Side-chain replacements in a minibinder against a sporulation amidase

The target was a sporulation-specific N-acetylmuramoyl-L-alanine amidase from Bacillales, or possibly one domain of it. The site was a mostly helical surface with a hydrophobic middle and charged edges.

Target sequence: MKKIMLDAGHGPATPGKRTPDGTLLEFAFNASVSAYAEKLLRAEGITVMKAHESGRDVPLAERVRKANSWGADAYISIHANAFGTGWNEANGIETYIYPRAQRQSELLAGHVQAALVSATGRKNRGVKRANFAVVRDTRMPAVLLECGFMTNRTEAGLLKNDRYRRQCASAIAFAVVNWYYGKGQ

Starting binder, a 92-residue minibinder: MSEEQKKRFKLFFKLFKIFVSASKSFLKFFKKNGGKNGKLTKEDANSFFLLLFNFFELVLEFSEDDEEIWIFFFVIMRRFYQFFLYKLRREQ

Computed backbone of the complex, before any changes:
């Protein structure tokens, strides 16, 4: 059984970052992309569980415990980025893994980063390393995706756009499934 | 399924068959003309990857709000990509 944990970063009451004009809250993007990715993954015969909930904020420790107890084969955290609080030129897509990430996290991150950049045409900021709880404390391959900057005028428009959200979801699902079938070769 | 949806499925399936045929022709051409060592380069893989995502974009645009069409062709295209890579690796 193929098990993927999807994690829309933040939650309904603590929505994360926002566009400088307040017209988009990060969780709205994260949850939308997660919902689309879930449909695509399930259509590929993958069992999906969500770390987040639409009705309450789920603490990071609880998300990690849920994934570890369920025995997910991979953990995908979906986010949108920001630099400061006002409009600026920071832009592009990046994927984070734990500094001492296992090899399968590195491979998964490579797959997702390449697919996101190819699908969206956004600047490739590469795979980076950071000490985020959901990639540190999970026991399976884990990545955290930053799908564009909410503080960039062009990318803020994309992050609100349903087609962009579906592009991100298609790239994520495509990469995850192809990574899974390439695992152990 | 509505008559309009059936017509869109038929159109997309025809376009998918054309894409498959073009991909097979590319593979055949690569085997015949790439025969210096016959190996898939990073540039070849990237070019095919971009072609695939351009087709995903076409499907996304034509499917509009019809999730059934979008999901159906996503699965077919992803499985074709996996098969295409498998065939390319066996040719090395």
């Amino acid at each position: 059984m193929k098990k993927i944990m999807l994690d829309a970063g933040h939650g309904p009451a603590t929505p994360g970052k926002r566009t400088p004009d307040g017209t988009l809250l990060e969780f709205a993007f994260n949850a939308s992309v997660s919902a689309y990715a879930e449909k695509l993954l399930r259509a590929e015969g993958i069992t999906v569980m969500k770390a987040h909930e639409s009705g309450r904020d789920v603490p990071l420790a609880e998300r990690v415990r849920k994934a570890n107890s369920w025995g997910a084969d991979a953990y995908i955290s979906i986010h949108a980025n920001a630099f400061g609080t006002g409009w600026n030129e920071a832009n592009g897509i990046e994927t984070y893994i734990y500094p001492r990430a296992q090899r399968q996290s590195e491979l998964l991150a490579g797959h997702v980063q390449a697919a996101l950049v190819s699908a969206t045409g956004r600047k490739n900021r590469g795979v980076k390393r950071a000490n985020f709880a959901v990639v540190r404390d999970t026991r399976m391959p884990a990545v955290l995706l930053e799908c564009g900057f909410m503080t960039n005028r062009t990318e803020a428009g994309l992050l609100k756009n349903d087609r962009y959200r579906r592009q991100c979801a298609s790239a994520i699902a495509f990469a995850v499934v192809n990574w899974y079938y390439g695992k152990g070769q | 399924m509505s008559e309009e949806q059936k017509k869109r499925f038929k159109l997309f399936f025809k376009l998918f068959k054309i894409f498959v045929s073009a991909s097979k022709s590319f593979l055949k051409f690569f085997k015949k003309n790439g025969g210096k060592n016959g190996k898939l380069t990073k540039e070849d893989a990237n070019s095919f990857f971009l072609l695939l995502f351009n087709f995903f974009e076409l499907v996304l645009e034509f499917s509009e709000d019809d999730e059934e069409i979008w999901i159906f062709f996503f699965v077919i295209m992803r499985r074709f990509y996996q098969f295409f890579l498998y065939k390319l690796r066996r040719e090395q």

The site centered on the target's Phe174, with Ala115, Ser118 and Ala119 to one side and Leu40 and Ser170 to the other. Lys39, Glu44, Arg163 and Arg166 lined the rim. The binder met this surface with its second and third helices.

All structures and outcomes here were predicted, and none was measured. Each round made replacements in the binder's parent sequence, meaning the best design so far, and was judged against it.

Round 1. F49Y+L60I+I71M+Y81L changed both contact helices. In helix 2, Phe49 had rested on the target's Ala114, Ala115, Ser118 and Phe174, and Leu60 on Arg163, Arg166 and Gln167. In helix 3, Ile71 had touched Leu40, and Tyr81 had touched Phe174 and Asn178. The modelled interface deteriorated sharply. Ile60 and Met71 kept their partners and added contacts, but Tyr49 lost the alanines, Leu81 lost Asn178, and the binder's Trp70 lost its hydrogen bond to Ser170. Looser packing may have been responsible, though no single replacement could be blamed.

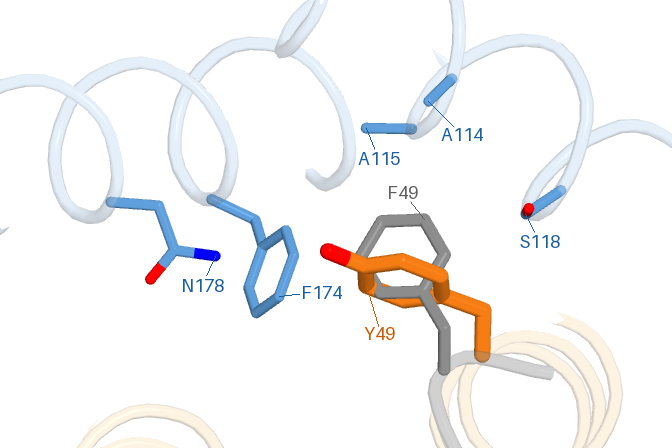
F49Y near the target's Ala114, Ala115, Ser118 and Phe174, with the old side chain gray, the new one orange and target residues blue. Here and below, any dashes link polar atoms that lie close in one sampled model; some don't hold up in repeat predictions, and the text doesn't count them.

Round 2. F74R+Q82W replaced Phe74, which lay against the target's Leu40, Ser170, Ala173 and Phe174, and Gln82, which touched Tyr181. By the model, this variant was far less likely to bind. Trp82 still met Tyr181, while Arg74 hydrogen-bonded to Ser170 but left Ala173 and Phe174. Burying a charge in a hydrophobic patch is costly, and the new bonds probably could not repay it.

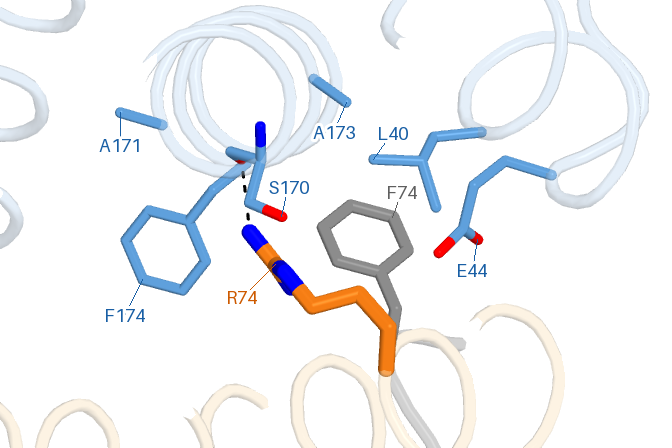
F74R beside the target's Leu40, Ser170, Ala173 and Phe174.

Round 3. F49Y+E61K+Y81P+R89N revisited Phe49 and Tyr81, both neighbors of the target's Phe174, along with Glu61, which touched Arg163, and Arg89, which grazed Gln185. The modelled interface deteriorated. Tyr49 retained only Phe174, Lys61 merely brushed Arg163, and Pro81 and Asn89 made no lasting contact. Lost aromatic packing and a helix-disrupting proline were both plausible causes.

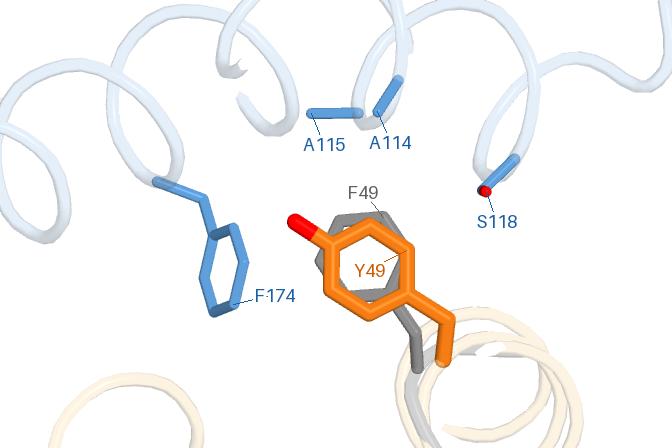
F49Y with the target's Ala114, Ala115, Ser118 and Phe174.

Round 4. F49I+L50Y+F53H+I71Y included Phe53, which spanned the target's Ala115, Ser118, Ala119, Ala171 and Phe174. Phe49 had covered the adjoining surface, Leu50 had touched Ser118, and Ile71 had touched Leu40. Binding became much less likely, by the model, and the binder could not be placed reliably. No new contacts could be read, although a polar histidine would be expected to suit the alanine-rich patch poorly.

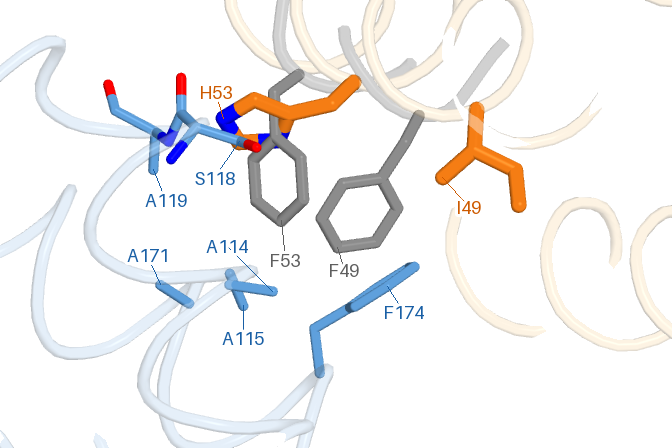
F53H and F49I, overlaid on the earlier design's pose, near the target's Ala115, Ser118, Ala119 and Phe174.

Round 5. F74L alone exchanged the ring lying on the target's Leu40, Ser170, Ala173 and Phe174 for a smaller aliphatic side chain. The modelled interface deteriorated severely, leaving no dependable pose. Since leucine is also nonpolar, hydrophobicity alone seemed insufficient here. The site probably needed the size and flat face of the ring.

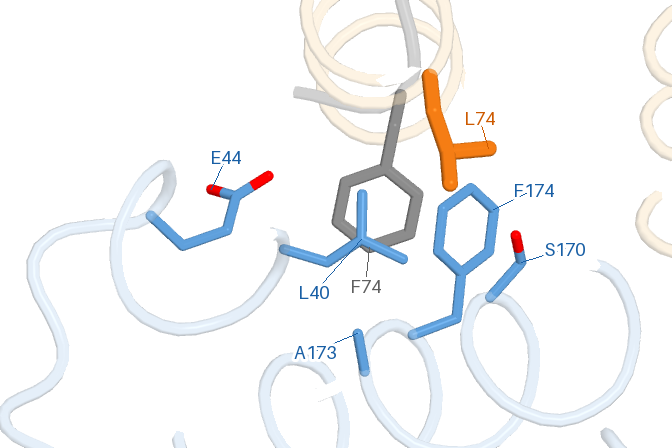
F74L among the target's Leu40, Ser170, Ala173 and Phe174.

Round 6. F74L+R78K paired the same replacement with one at Arg78. That arginine had lain along the target's Phe174, Val177 and Tyr181, forming a salt bridge to Glu44 and a hydrogen bond to Asn178. The pair was far less likely to bind, by the model, and its placement was uncertain. Lysine keeps the charge but offers fewer hydrogen-bonding directions. However, F74L had done comparable damage alone, so the lysine's effect remained unknown.

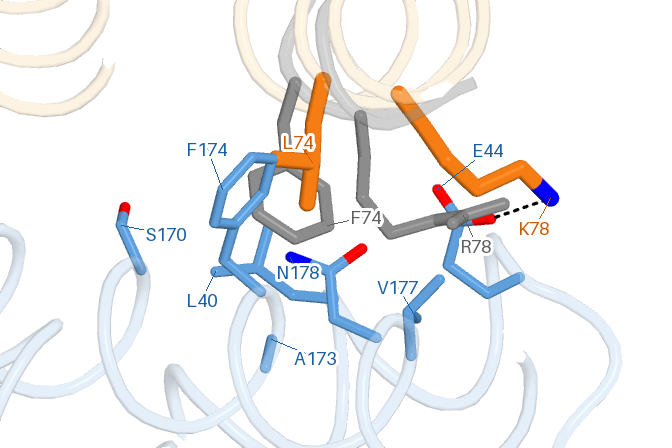
R78K and F74L facing the target's Leu40, Glu44, Phe174 and Asn178.

Round 7. E67R+W70D altered the start of helix 3. Glu67 had formed a salt bridge with the target's Lys39, while Trp70 had nestled against Tyr36, Leu40 and Arg166 and hydrogen-bonded to Ser170. A large deterioration of the modelled interface followed, and no convincing arrangement emerged. Arginine would face a like charge in Lys39, and aspartate could hardly fill the space of an indole ring. Either might have mattered.

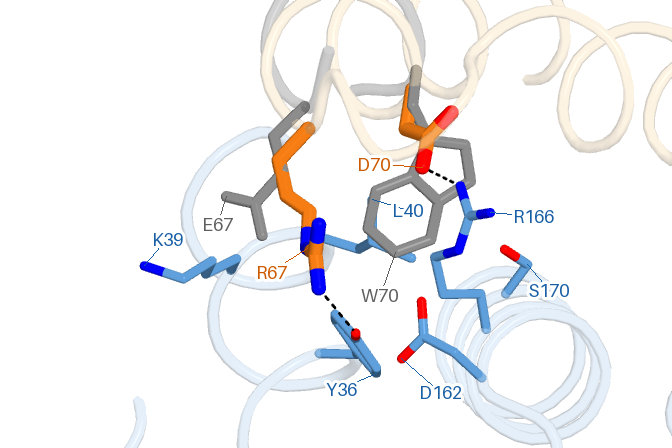
W70D and E67R near the target's Tyr36, Lys39, Leu40, Arg166 and Ser170.

Round 8. F53Q replaced only the ring that covered the target's Ala115, Ser118, Ala119, Ala171 and Phe174. The model rated the variant less likely to bind. Gln53 just skimmed Ser118, and the binder's Glu57 lost its hydrogen bond to Gln167. Small target side chains leave a shallow hollow, which a broad nonpolar ring presumably filled better than a flexible amide.

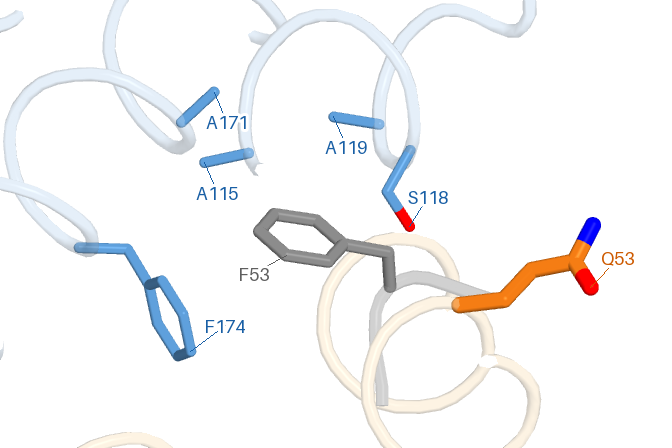
F53Q opposite the target's Ala115, Ser118, Ala119, Ala171 and Phe174.

Round 9. W70I+R78W removed the indole beside the target's Tyr36, Leu40 and Ser170, and the arginine linking Glu44 with Asn178. The modelled interface deteriorated greatly, with no trustworthy pose to inspect. Isoleucine cannot donate a side-chain hydrogen bond and tryptophan cannot form a salt bridge, so the loss of either polar link could have contributed.

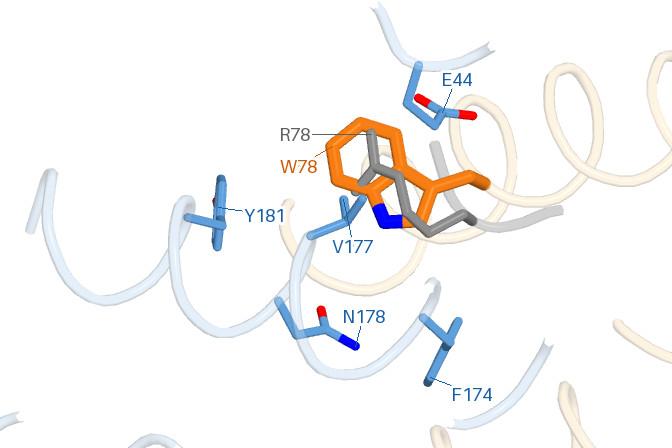
R78W near the target's Glu44, Phe174, Val177, Asn178 and Tyr181.

Round 10. S63Q lengthened a residue at the end of helix 2 that had only grazed the target's Arg166. The variant was about as likely to bind as before, by the model, and the parent sequence was kept. Gln63 found no stable partner, and gains and losses elsewhere along helix 2 apparently balanced out.

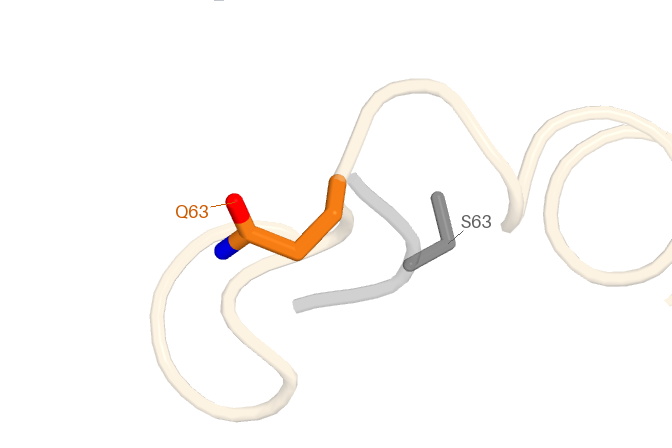
S63Q, with the old binder overlaid on the new pose and no target residue near enough to draw.

Round 11. E61K, this time alone, reversed the charge of the glutamate touching the target's Arg163. The modelled interface improved, and the variant became the parent sequence. Lys61 only brushed Arg163, and the binder's Phe49 slipped off Ser118. The contacts did not explain the gain, which simple charge pairing would not have suggested. The result implied that the setback in round 3 came from the accompanying replacements.

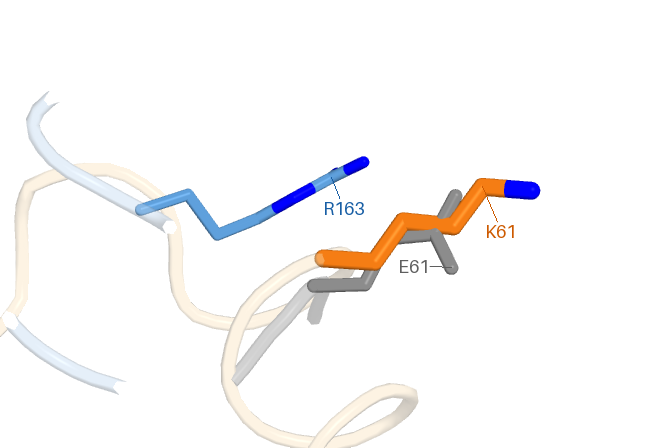
E61K beside the target's Arg163.

Round 12. F49S+F53Y+F74Y+R89Y was made in the new parent sequence. There, Phe49 touched only the target's Phe174, Phe53 filled its hollow, Phe74 also reached Glu44, and Arg89 hydrogen-bonded to Gln185. This combination was less likely to bind, by the model. Ser49 and Tyr89 fell out of contact. Tyr53 and Tyr74 kept most of their packing, losing Ala171 and Glu44 respectively, and Tyr74 hydrogen-bonded to the backbone of Phe174. The rings thus seemed to fit, but their effects could not be separated from the losses at positions 49 and 89.

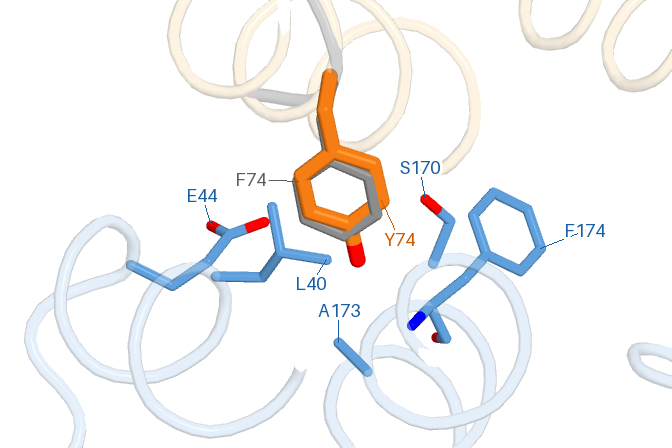
F74Y with the target's Leu40, Glu44, Ser170, Ala173 and Phe174.

Round 13. F53E+W70Q put polar side chains in place of Phe53, over the target's alanine-rich hollow, and Trp70, against Tyr36, Leu40, Arg166 and Ser170. The modelled interface deteriorated. Glu53 hydrogen-bonded to Ser118 and Gln70 to Arg166, but the former gave up Ala115, Ala171 and Phe174, and the latter Tyr36, Leu40 and Ser170. As in round 2, new hydrogen bonds apparently failed to offset lost aromatic packing.

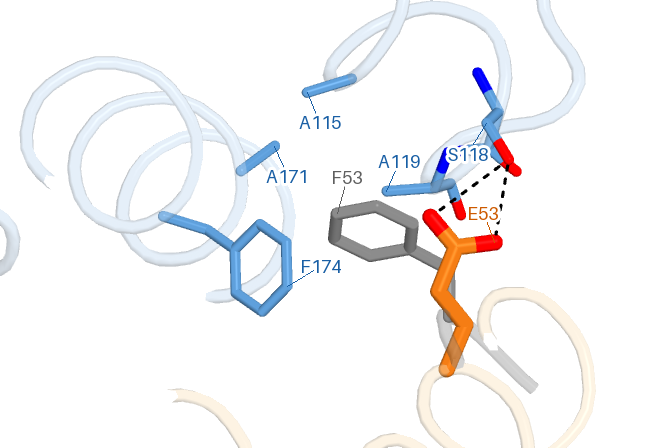
F53E near the target's Ala115, Ser118, Ala119, Ala171 and Phe174.

Round 14. F53Q was repeated in the parent sequence carrying Lys61, where Phe53 still reached from the target's Ala115 to Phe174. Again the model found binding less likely. Gln53 made only glancing contact with Ser118, and the binder's Phe49 lost Phe174. Agreement across both backgrounds strengthened the case for a ring at position 53.

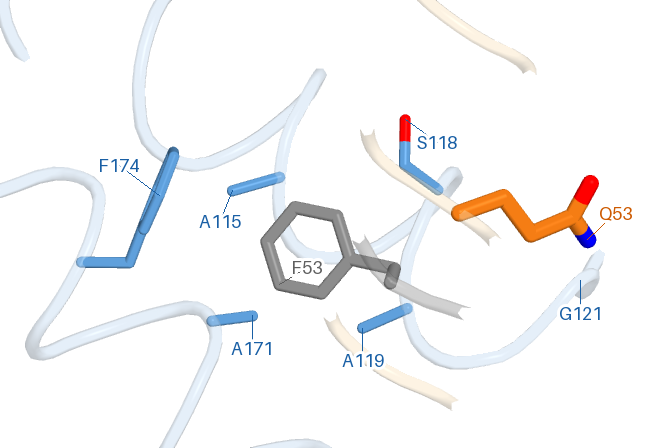
F53Q facing the target's Ala115, Ser118, Ala119, Ala171 and Phe174.

Round 15. N33K+E64A+M77A+L85Q changed Asn33 in helix 1 and Met77 and Leu85 in helix 3, none of which steadily touched the target. It also changed the loop residue Glu64, which had a backbone hydrogen bond to the target's Arg166. By the model, the variant was more likely to bind, and all four replacements were carried forward. Ala64 preserved the bond, as a backbone interaction allows, and the others stayed clear of the target. Any benefit was presumably indirect, perhaps through the binder's own fold.

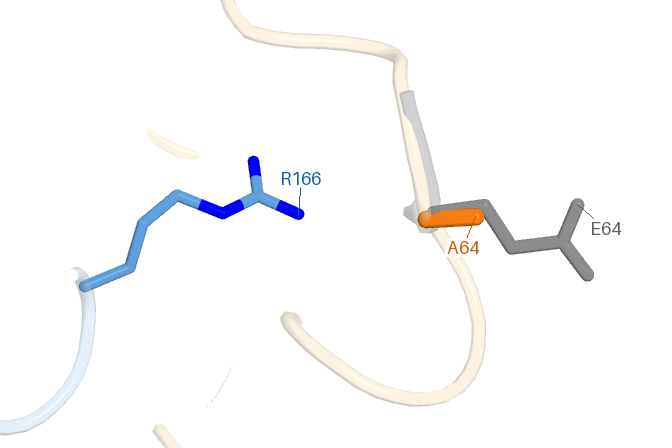
E64A next to the target's Arg166.

Round 16. N54K+F62E placed charges at two helix 2 positions that had no persistent contact with the target. The modelled interface improved, and both replacements entered the parent sequence. Neither new side chain engaged the target, but the binder's Lys61 settled against Arg163 as Glu57 lost its salt bridge to that residue. This exchange did not clearly account for the gain.

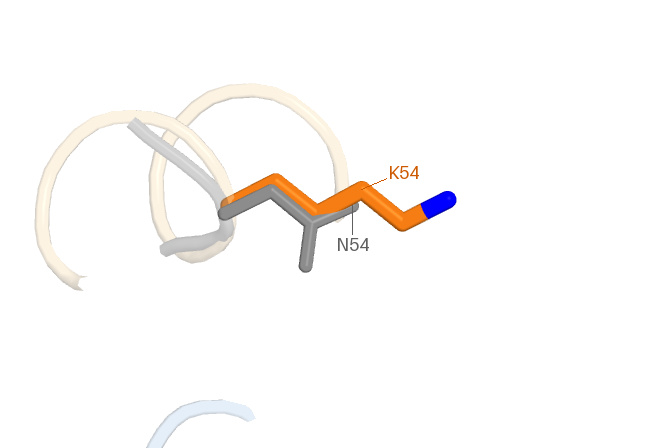
N54K, with no target residue close enough to be shown.

The best design overall came from round 16 and carried N33K+N54K+E61K+F62E+E64A+M77A+L85Q. Its interface was predicted with confidence, and by the model it was far more likely to bind than the starting binder.

Final sequence: MSEEQKKRFKLFFKLFKIFVSASKSFLKFFKKKGGKNGKLTKEDANSFFLLLFKFFELVLKESADDEEIWIFFFVIARRFYQFFQYKLRREQ

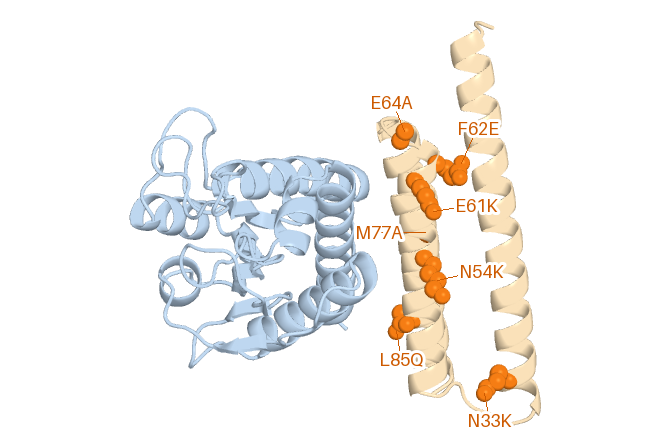
The whole final complex, with the target pale blue, the binder pale orange and side chains that differ from the start as orange spheres.

For this target, the predictions favored an aromatic core around its Phe174. Single replacements gave the clearest evidence: the binder needed phenylalanine rather than glutamine at position 53, over the alanine-rich hollow, and phenylalanine rather than leucine at position 74, against Leu40 and Ala173. Tyrosine at either position remained unresolved. Combined replacements gave weaker support for keeping the binder's Phe49, Trp70 and Tyr81, along with the salt bridges from its Glu67 to the target's Lys39 and from its Arg78 to the target's Glu44. The changes to avoid, by the model, were shrinking the core rings or trading them for polar or charged side chains, even when new hydrogen bonds formed. The predicted gains came at the rim and away from the contact surface, mostly from polar or small residues, with the core left intact.